# Fitting a minibinder to the strands and loops of a CHRD domain

Small side chains, histidines and exposed backbone make an awkward surface to bind. A partner has to cover the nonpolar parts while compensating any polar group it takes away from water. That is the problem posed by this site on a CHRD domain-containing protein from Ilyomonas limi.

The target sequence: MQKRPMTSLRSGIVLLSAFFCLSTACSKNDDDNNPPATNANFAASLSGSQETPPNAETGTGTLTATYDANSNKLSYTLTWTGLTGAPTAMHFHKGQVGEPGDVEIPIAGFTAAAAGTLTATATVDEDEEEDLMEGHFYVNIHTANYQAGEIRGQVLKQ

The starting minibinder, 65 residues long: MKYEFNVVIGGAAKATAYIANSLDELLEYLGLDKSKIELQYEESKYAFFSYKDGDKEAIITYVIL

Computed backbone of the complex, before any changes:
């Protein structure tokens, strides 16, 4: 004797309601309705005067980046010079100009020297993509003298 | 919980990144004495430690992933 605990022949009903859901249910403010991100270019100019709190150090940096919406990859080149010491960490942080912000995307593989360059990529999730497009990220370079950051710059769409 | 560490050993040319489940796991992997590490700065997702054991020096930072 064969037992078939078929819970639902209502698959057909579901089938109707599923569609049904026509996805109108999907319009429950699902992010799927947001315009898709497009490819975009970004840049940042880093300085101590942009730090929180600002500092008078004369080191600088630049970031240039390209975002590929098909792969969700941010490809960037970060350069820095004139730091008070080797970078100890680098990150993209979420924050507006003048705001301290949390780390969102760490940066690895940088040269431990007061000047250098790094070319790298980051994979960007949906929330990070939105923040990137809205100019809510800054790139920050930490040193031993400035553990919260020596130079920072807002990452702005070009 | 996972962490991405950056470790800058004194005299090294580059920071080295590690993924680990805790600071203790990283220190054990690197053979560093936990009693020689000192928290210098901390934010909600980020921490900065100094390490010094005689001539062995390092800066260890992490972000919470």
């Amino acid at each position: 004797m064969q037992k078939r605990p078929m819970t639902s022949l209502r698959s057909g009903i579901v089938l109707l309601s599923a569609f049904f859901c026509l996805s109108t249910a999907c319009s429950k403010n699902d992010d799927d309705n947001n315009p898709p991100a497009t490819n975009a270019n970004f840049a940042a100019s880093l300085s101590g005067s942009q730090e929180t709190p600002p500092n008078a150090e004369t080191g600088t940096g630049t970031l240039t980046a390209t975002y590929d919406a098909n792969s969700n990859k941010l490809s960037y080149t970060l350069t820095w010079t004139g730091l008070t010491g080797a970078p100890t960490a680098m990150h993209f942080h979420k924050g507006q100009v003048g705001e301290p912000g949390d780390v969102e995307i760490p940066i690895a593989g940088f040269t431990a020297a007061a000047a250098g360059t790094l070319t790298a990529t980051a994979t960007v999730d949906e929330d990070e993509e939105e923040d990137l497009m809205e100019g809510h990220f800054y790139v920050n370079i930490h040193t031993a003298n400035y553990q919260a950051g020596e130079i920072r710059g807002q990452v702005l769409k070009q | 919980m996972k962490y991405e560490f950056n470790v800058v050993i004194g005299g090294a040319a580059k920071a080295t990144a590690y993924i680990a489940n805790s600071l203790d796991e990283l220190l054990e992997y690197l053979g560093l004495d936990k009693s020689k590490i000192e928290l210098q700065y901390e934010e909600s997702k980020y921490a900065f430690f100094s390490y010094k054991d005689g001539d062995k020096e390092a800066i260890i930072t992490y972000v919470i992933l």

Every structure and binding effect described here is predicted by computation, and none is measured. Each round makes one or more replacements in the template, the best design so far. Residues belong to the binder unless labelled as the target's.

## The histidine patch and the strands

Round 1 makes the replacement Y46F in strand 4, where the tyrosine rests against target A89, H91 and H142 and hydrogen-bonds to the last of these. Predicted affinity rises sharply, and the variant becomes the template. F46 keeps the same neighbors without the hydrogen bond. The hydroxyl may cost more to accommodate here than its bond repays.

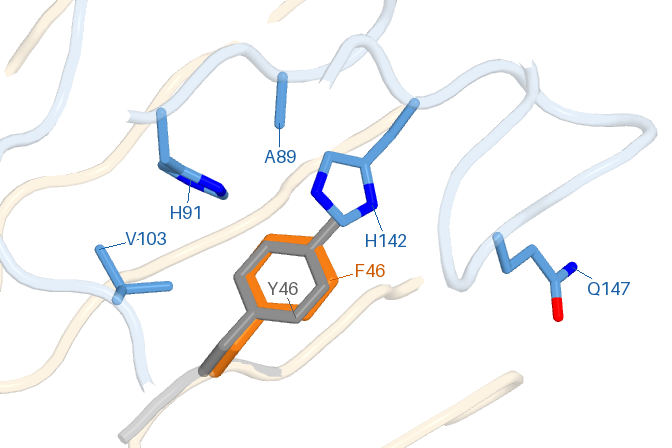
Y46F beside target A89, H91 and H142, with the old side chain gray, the new one orange and target residues blue. Only one of the repeated predictions is pictured each time, with dashes for its possible hydrogen bonds; the text counts only contacts that most of the models share.

Round 2 combines E4N, V8I and F48A. In strand 1, E4 lies against target P106 and V8 grazes target P87, T88 and A112; in strand 4, F48 covers target T88, T143, A144 and Q147. The trio outperforms the template in silico and is carried forward. I8 settles against target A112, while N4 and A48 keep only faint contacts. L65 now reaches target V103 and P106, and V63 leaves target H91. Trading bulk between strands may seat the sheet better, but no single replacement can take the credit.

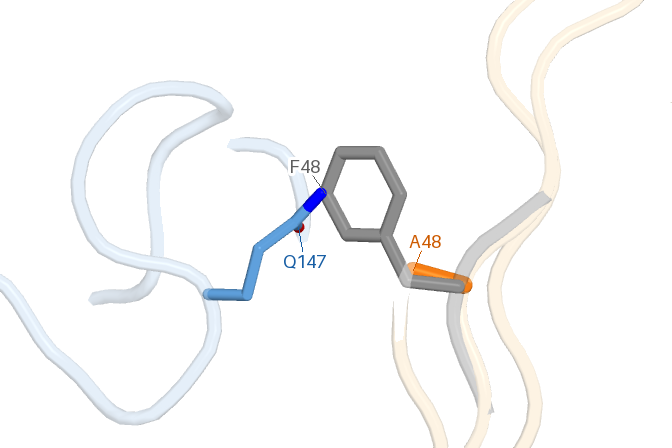
F48A near target Q147, with the old binder laid onto the new pose.

Round 3 pairs Y29M, at a helix position with no lasting target contact, with L65A, which shortens the terminal leucine on target V103 and P106. The ranking hardly moves, so the template stays. Neither new residue engages the target, T61 loses its hold on target T88, and V63 regains target H91. The leucine's contacts appear dispensable in this combination.

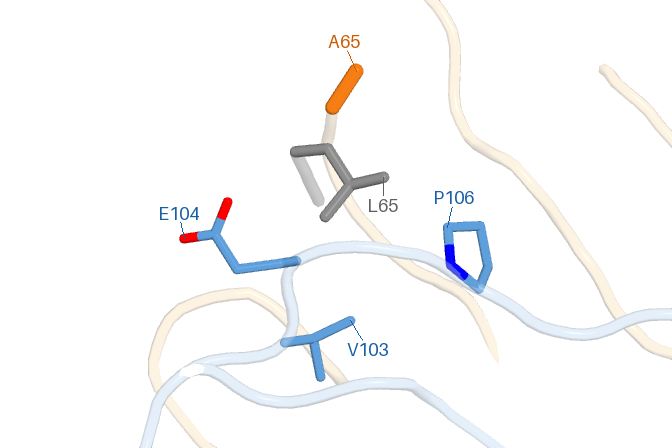
L65A beside target V103, E104 and P106.

Round 4 tries A17W in strand 2, where alanine just brushes target A108. The variant ranks far lower. Tryptophan does lie against target A108, but L65 comes away from target V103 and P106. The large ring probably props the sheet away from its preferred seat.

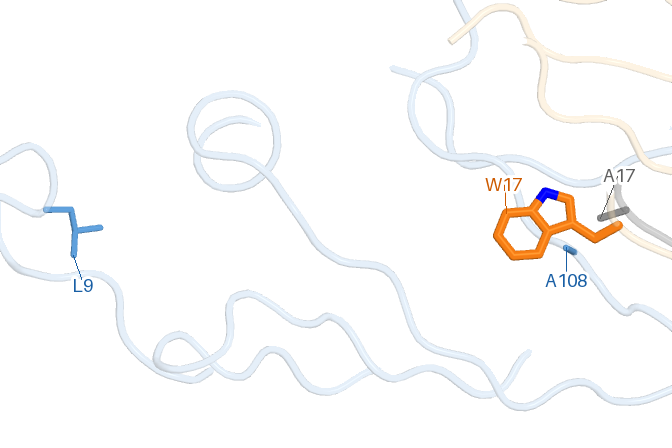
A17W with target L9 and A108.

## The loop and the flanking surfaces

Round 5 brings together A13G and Y41M. Loop residue A13 makes a backbone-to-backbone hydrogen bond with target A112, and Y41, in strand 3, leans on target Q147 and A148. Predicted affinity falls. Both new residues preserve those contacts, although strand 1 rearranges its own and T61 releases target T88. Methionine may be a poor substitute for a flat ring, but the two effects are not separated.

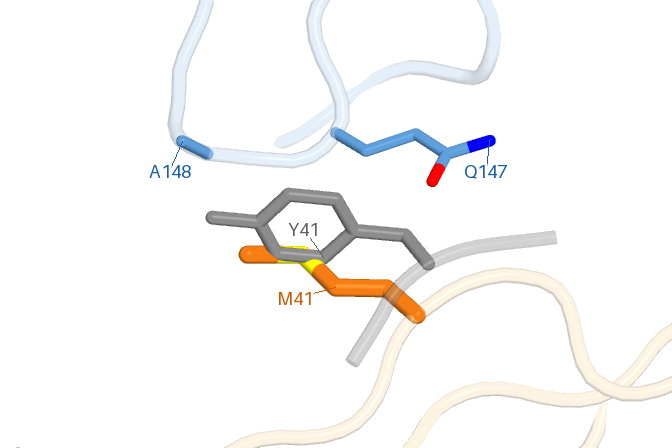
Y41M beside target Q147 and A148.

Round 6 introduces A17R, Y41E and F46T, at positions touching target A108 (lightly), target Q147 and A148, and the histidine patch, respectively. Together they are predicted to diminish binding severely. No reliable bound arrangement emerges, so there are no new contacts to read. Losing two aromatic rings while adding a long charged side chain may simply be too much.

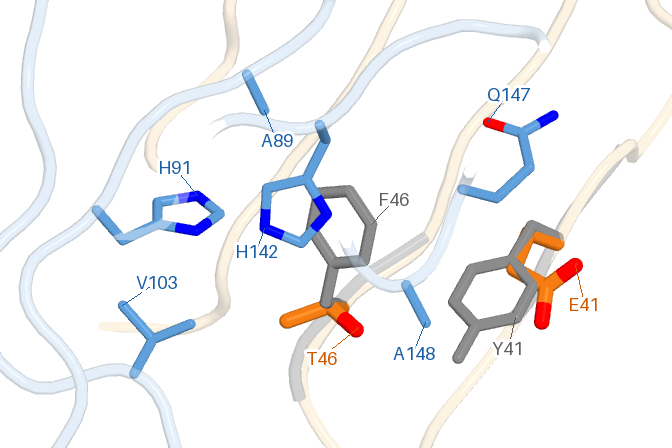
F46T and Y41E, laid onto the earlier design's pose, near target A89, H91, H142, Q147 and A148.

## The helix and the sheet

Round 7 changes the helix with E25W and Y29L; neither original residue holds a steady contact with the target. The pair underperforms in silico. The new side chains find no stable partner either, while L65 loses target V103 and P106. Any effect seems indirect, and the contacts do not explain it.

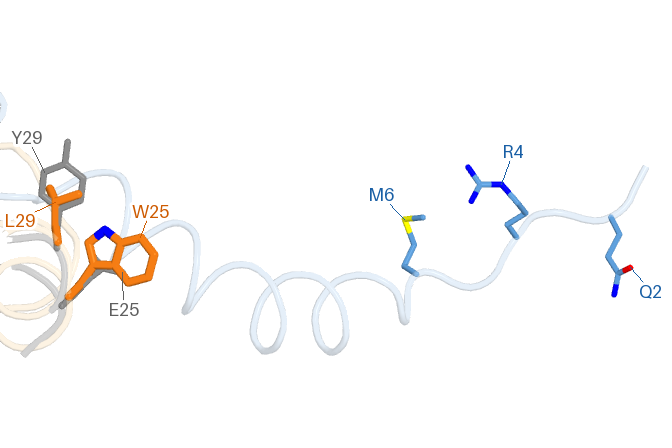
E25W and Y29L with target Q2, R4 and M6.

Round 8 puts a charge where phenylalanine meets target A89, H91 and H142, through F46E. Predicted affinity is essentially unchanged, and the template keeps F46. Glutamate only skims target H91, H93, V103 and H142. Polar attraction to the histidines might offset the lost packing. A ring is evidently optional here, which suggests that round 1 mainly relieves a poor fit of tyrosine.

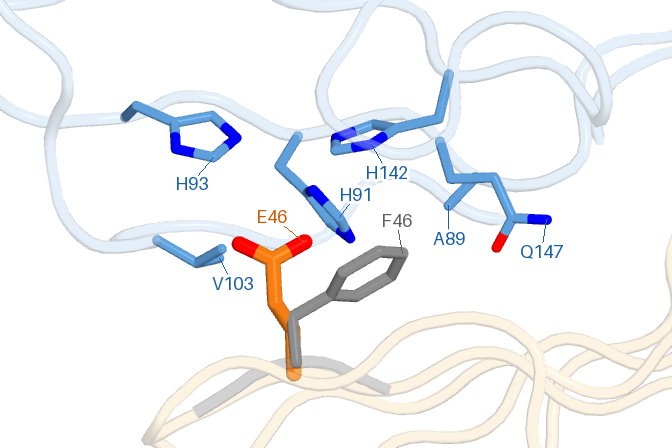
F46E among target A89, H91, H93, V103, H142 and Q147.

Round 9 combines K14R, at a loop lysine lying along target F110, with A48Y, at an alanine that scarcely reaches target Q147. This design ranks lower. R14 hydrogen-bonds to target T111 and the backbone of target G109, and Y48 contacts target T88 and Q147, while T61 loses target T88. Restoring a ring at 48 would partly undo round 2, though either replacement could be responsible. New hydrogen bonds do not guarantee a predicted gain.

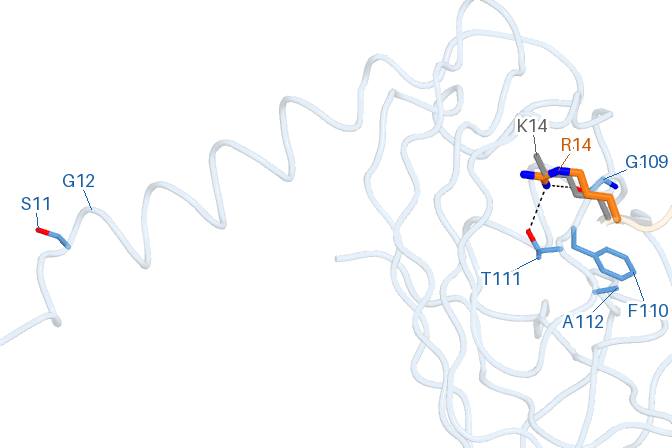
K14R beside target G109, F110, T111 and A112.

Round 10 makes N6F, A17S and Q40L. N6 hydrogen-bonds to the backbone of target I107 and touches target F110, while A17 and Q40 graze target A108 and Q147, respectively. The variant ranks much lower and cannot be placed on the target with confidence. Phenylalanine cannot reproduce the asparagine's side-chain hydrogen bond and needs more room, one possible cause among the three replacements.

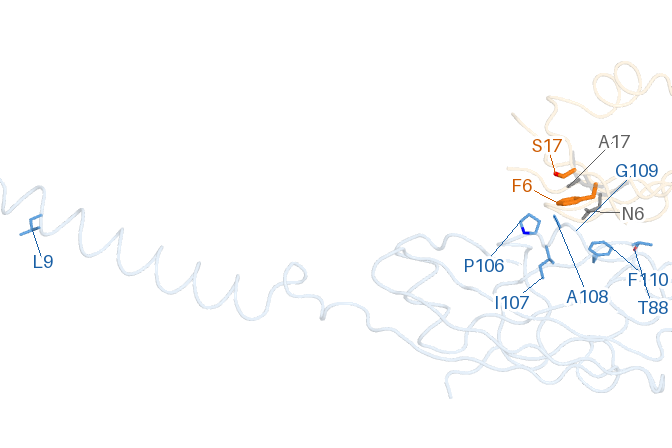
N6F and A17S near target P106, I107, A108, G109 and F110.

Round 11 tests E25N alone, at a helix site without a persistent target partner. Predicted affinity holds level, and the replacement is not kept. Asparagine also stays clear of the target, so the charge here seems to matter little.

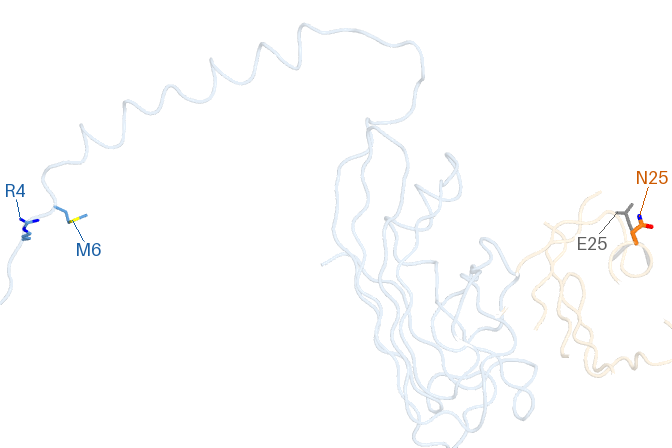
E25N with target R4 and M6.

## Strand 3 and the chain ends

Round 12 uses Y41L to replace the ring resting on target Q147 and A148. The replacement is predicted to diminish binding. Leucine touches the same residues and Q40 joins it at target Q147, but the binder moves on the target. Tyrosine's broad face probably sets the docking geometry in a way that an aliphatic side chain cannot.

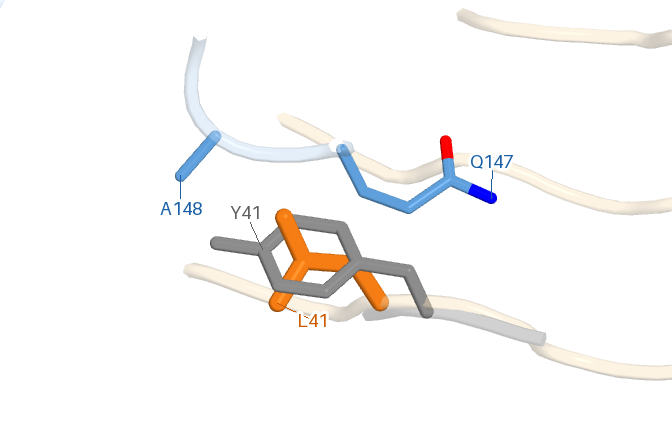
Y41L beside target Q147 and A148.

Round 13 couples K2L, at a lysine close to the like-charged target R4, with Y41M at the contact with target Q147 and A148. Predicted affinity drops steeply. L2 has no regular partner and M41 retains the tyrosine's neighbors, but the binder repositions and L65 loses its contacts. Any relief of charge repulsion is apparently outweighed, plausibly by the loss of the ring.

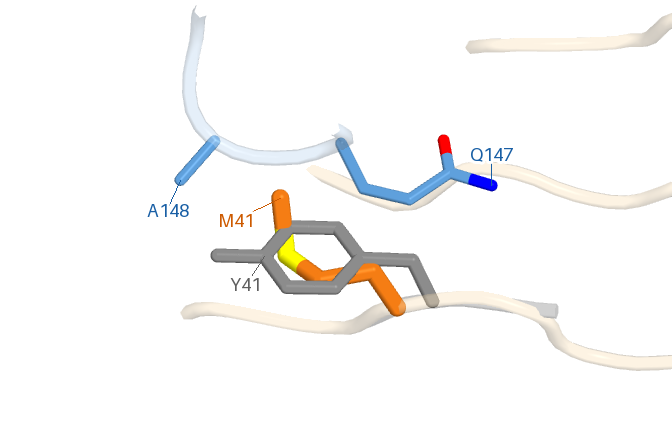
Y41M with target Q147 and A148.

Round 14 applies L65H to the leucine covering target V103 and P106. It underperforms the template in silico. Histidine makes only a glancing contact with target E104, T61 lets go of target T88, and I8 takes over from N6 at target F110. Since alanine is tolerated in round 3, lost packing is an incomplete explanation; a polar ring may itself be awkward here.

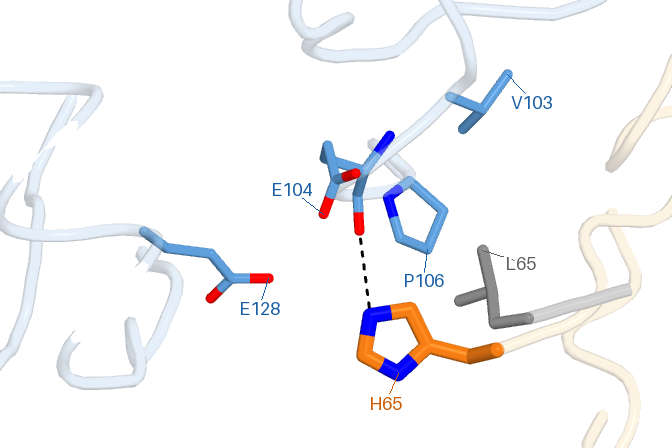
L65H near target V103, E104, P106 and E128.

## The periphery and the loop

Round 15 removes a hydroxyl with Y29F, where tyrosine has no sustained target contact. The design ranks about level, leaving the template as it is. F29 does meet target M1, K3 and P5, but this terminal stretch is probably too mobile to offer much.

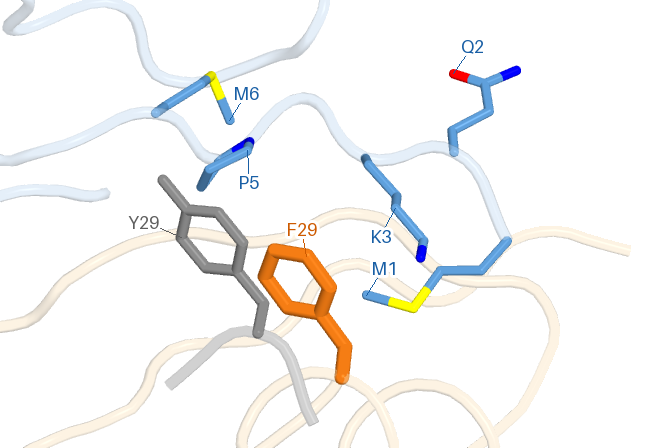
Y29F beside target M1, Q2, K3, P5 and M6.

Round 16 joins Y41M and L65A, altering the contacts with target Q147 and A148 and with target V103 and P106. The combination ranks far lower. M41 keeps its partners, A65 loses them, and the binder sits differently. Given round 3, position 41 is the likelier cause, perhaps aggravated by loosening a second contact.

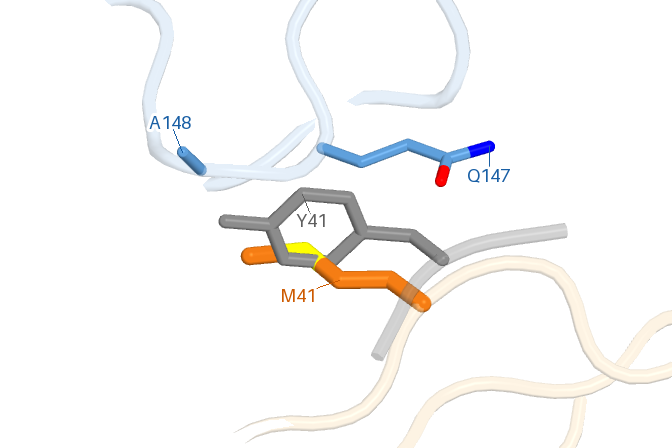
Y41M next to target Q147 and A148.

Round 17 makes A13N, Y18K and S44A. A13 bonds to the backbone of target A112, Y18 in strand 2 has no consistent target contact, and loop residue S44 brushes target D102. Predicted affinity falls a long way. The new residues keep much the same contacts, yet the binder shifts, separating N6 from target F110 and L65 from target V103 and P106. The local contacts do not reveal why.

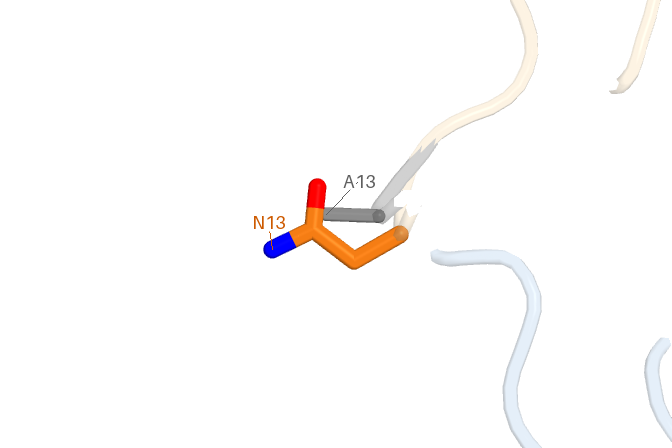
A13N, with no target residue close enough to be drawn.

Round 18 pairs A13G with A15T. These alanines form backbone hydrogen bonds with target A112 and F110, respectively, and A15 also nestles against the latter. The pair is predicted to boost binding and becomes the template. G13 keeps its bond, while T15 touches target F110 and hydrogen-bonds to its backbone. I8 gains target T88 and V63 gains target H91, as N6 and T61 give up their hydrogen bonds. Glycine's flexibility and threonine's branched, polar side chain may help the loop fit, though neither is tested alone.

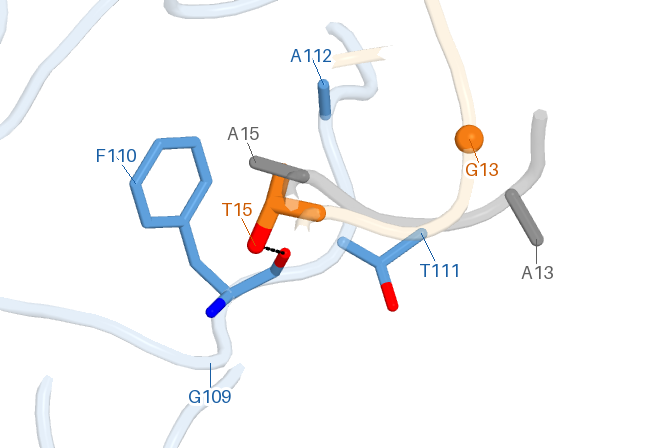
A15T and A13G beside target G109, F110, T111 and A112.

## What this target wants

The round 18 design is the best overall, carrying E4N, V8I, A13G, A15T, Y46F and F48A. It ranks far higher than the start, with a confidently predicted interface.

Its sequence: MKYNFNVIIGGAGKTTAYIANSLDELLEYLGLDKSKIELQYEESKFAAFSYKDGDKEAIITYVIL

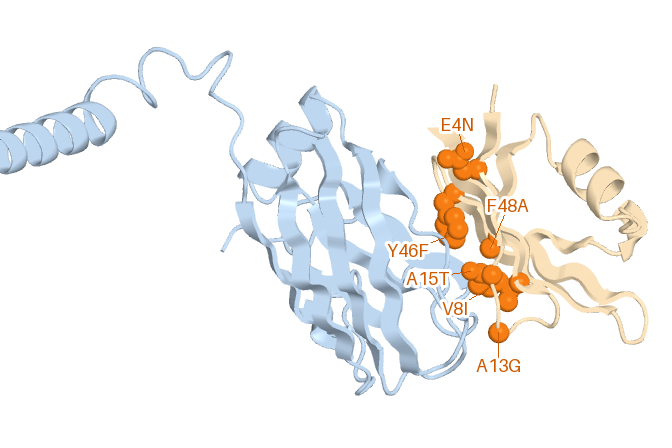
The final complex, with the target pale blue, the binder pale orange and the side chains that differ from the start as orange spheres.

The predictions favor tyrosine at 41 against target Q147 and A148, since every design that replaces it ranks lower. At 46, facing target A89, H91 and H142, they favor phenylalanine over tyrosine, with glutamate tolerated. G13 and T15, as a pair, supply hydrogen bonds to the backbone of target A112 and F110.

Aliphatic side chains complete the modelled interface: I8 on target T88 and A112, I59 on target T88, and V63 and L65 around target V103 and P106. The predictions argue against tryptophan at 17 and histidine at 65. More tentatively, because the evidence comes from combined replacements, they favor keeping 48 small and retaining asparagine at 6. None of the helix replacements tried offers a predicted gain.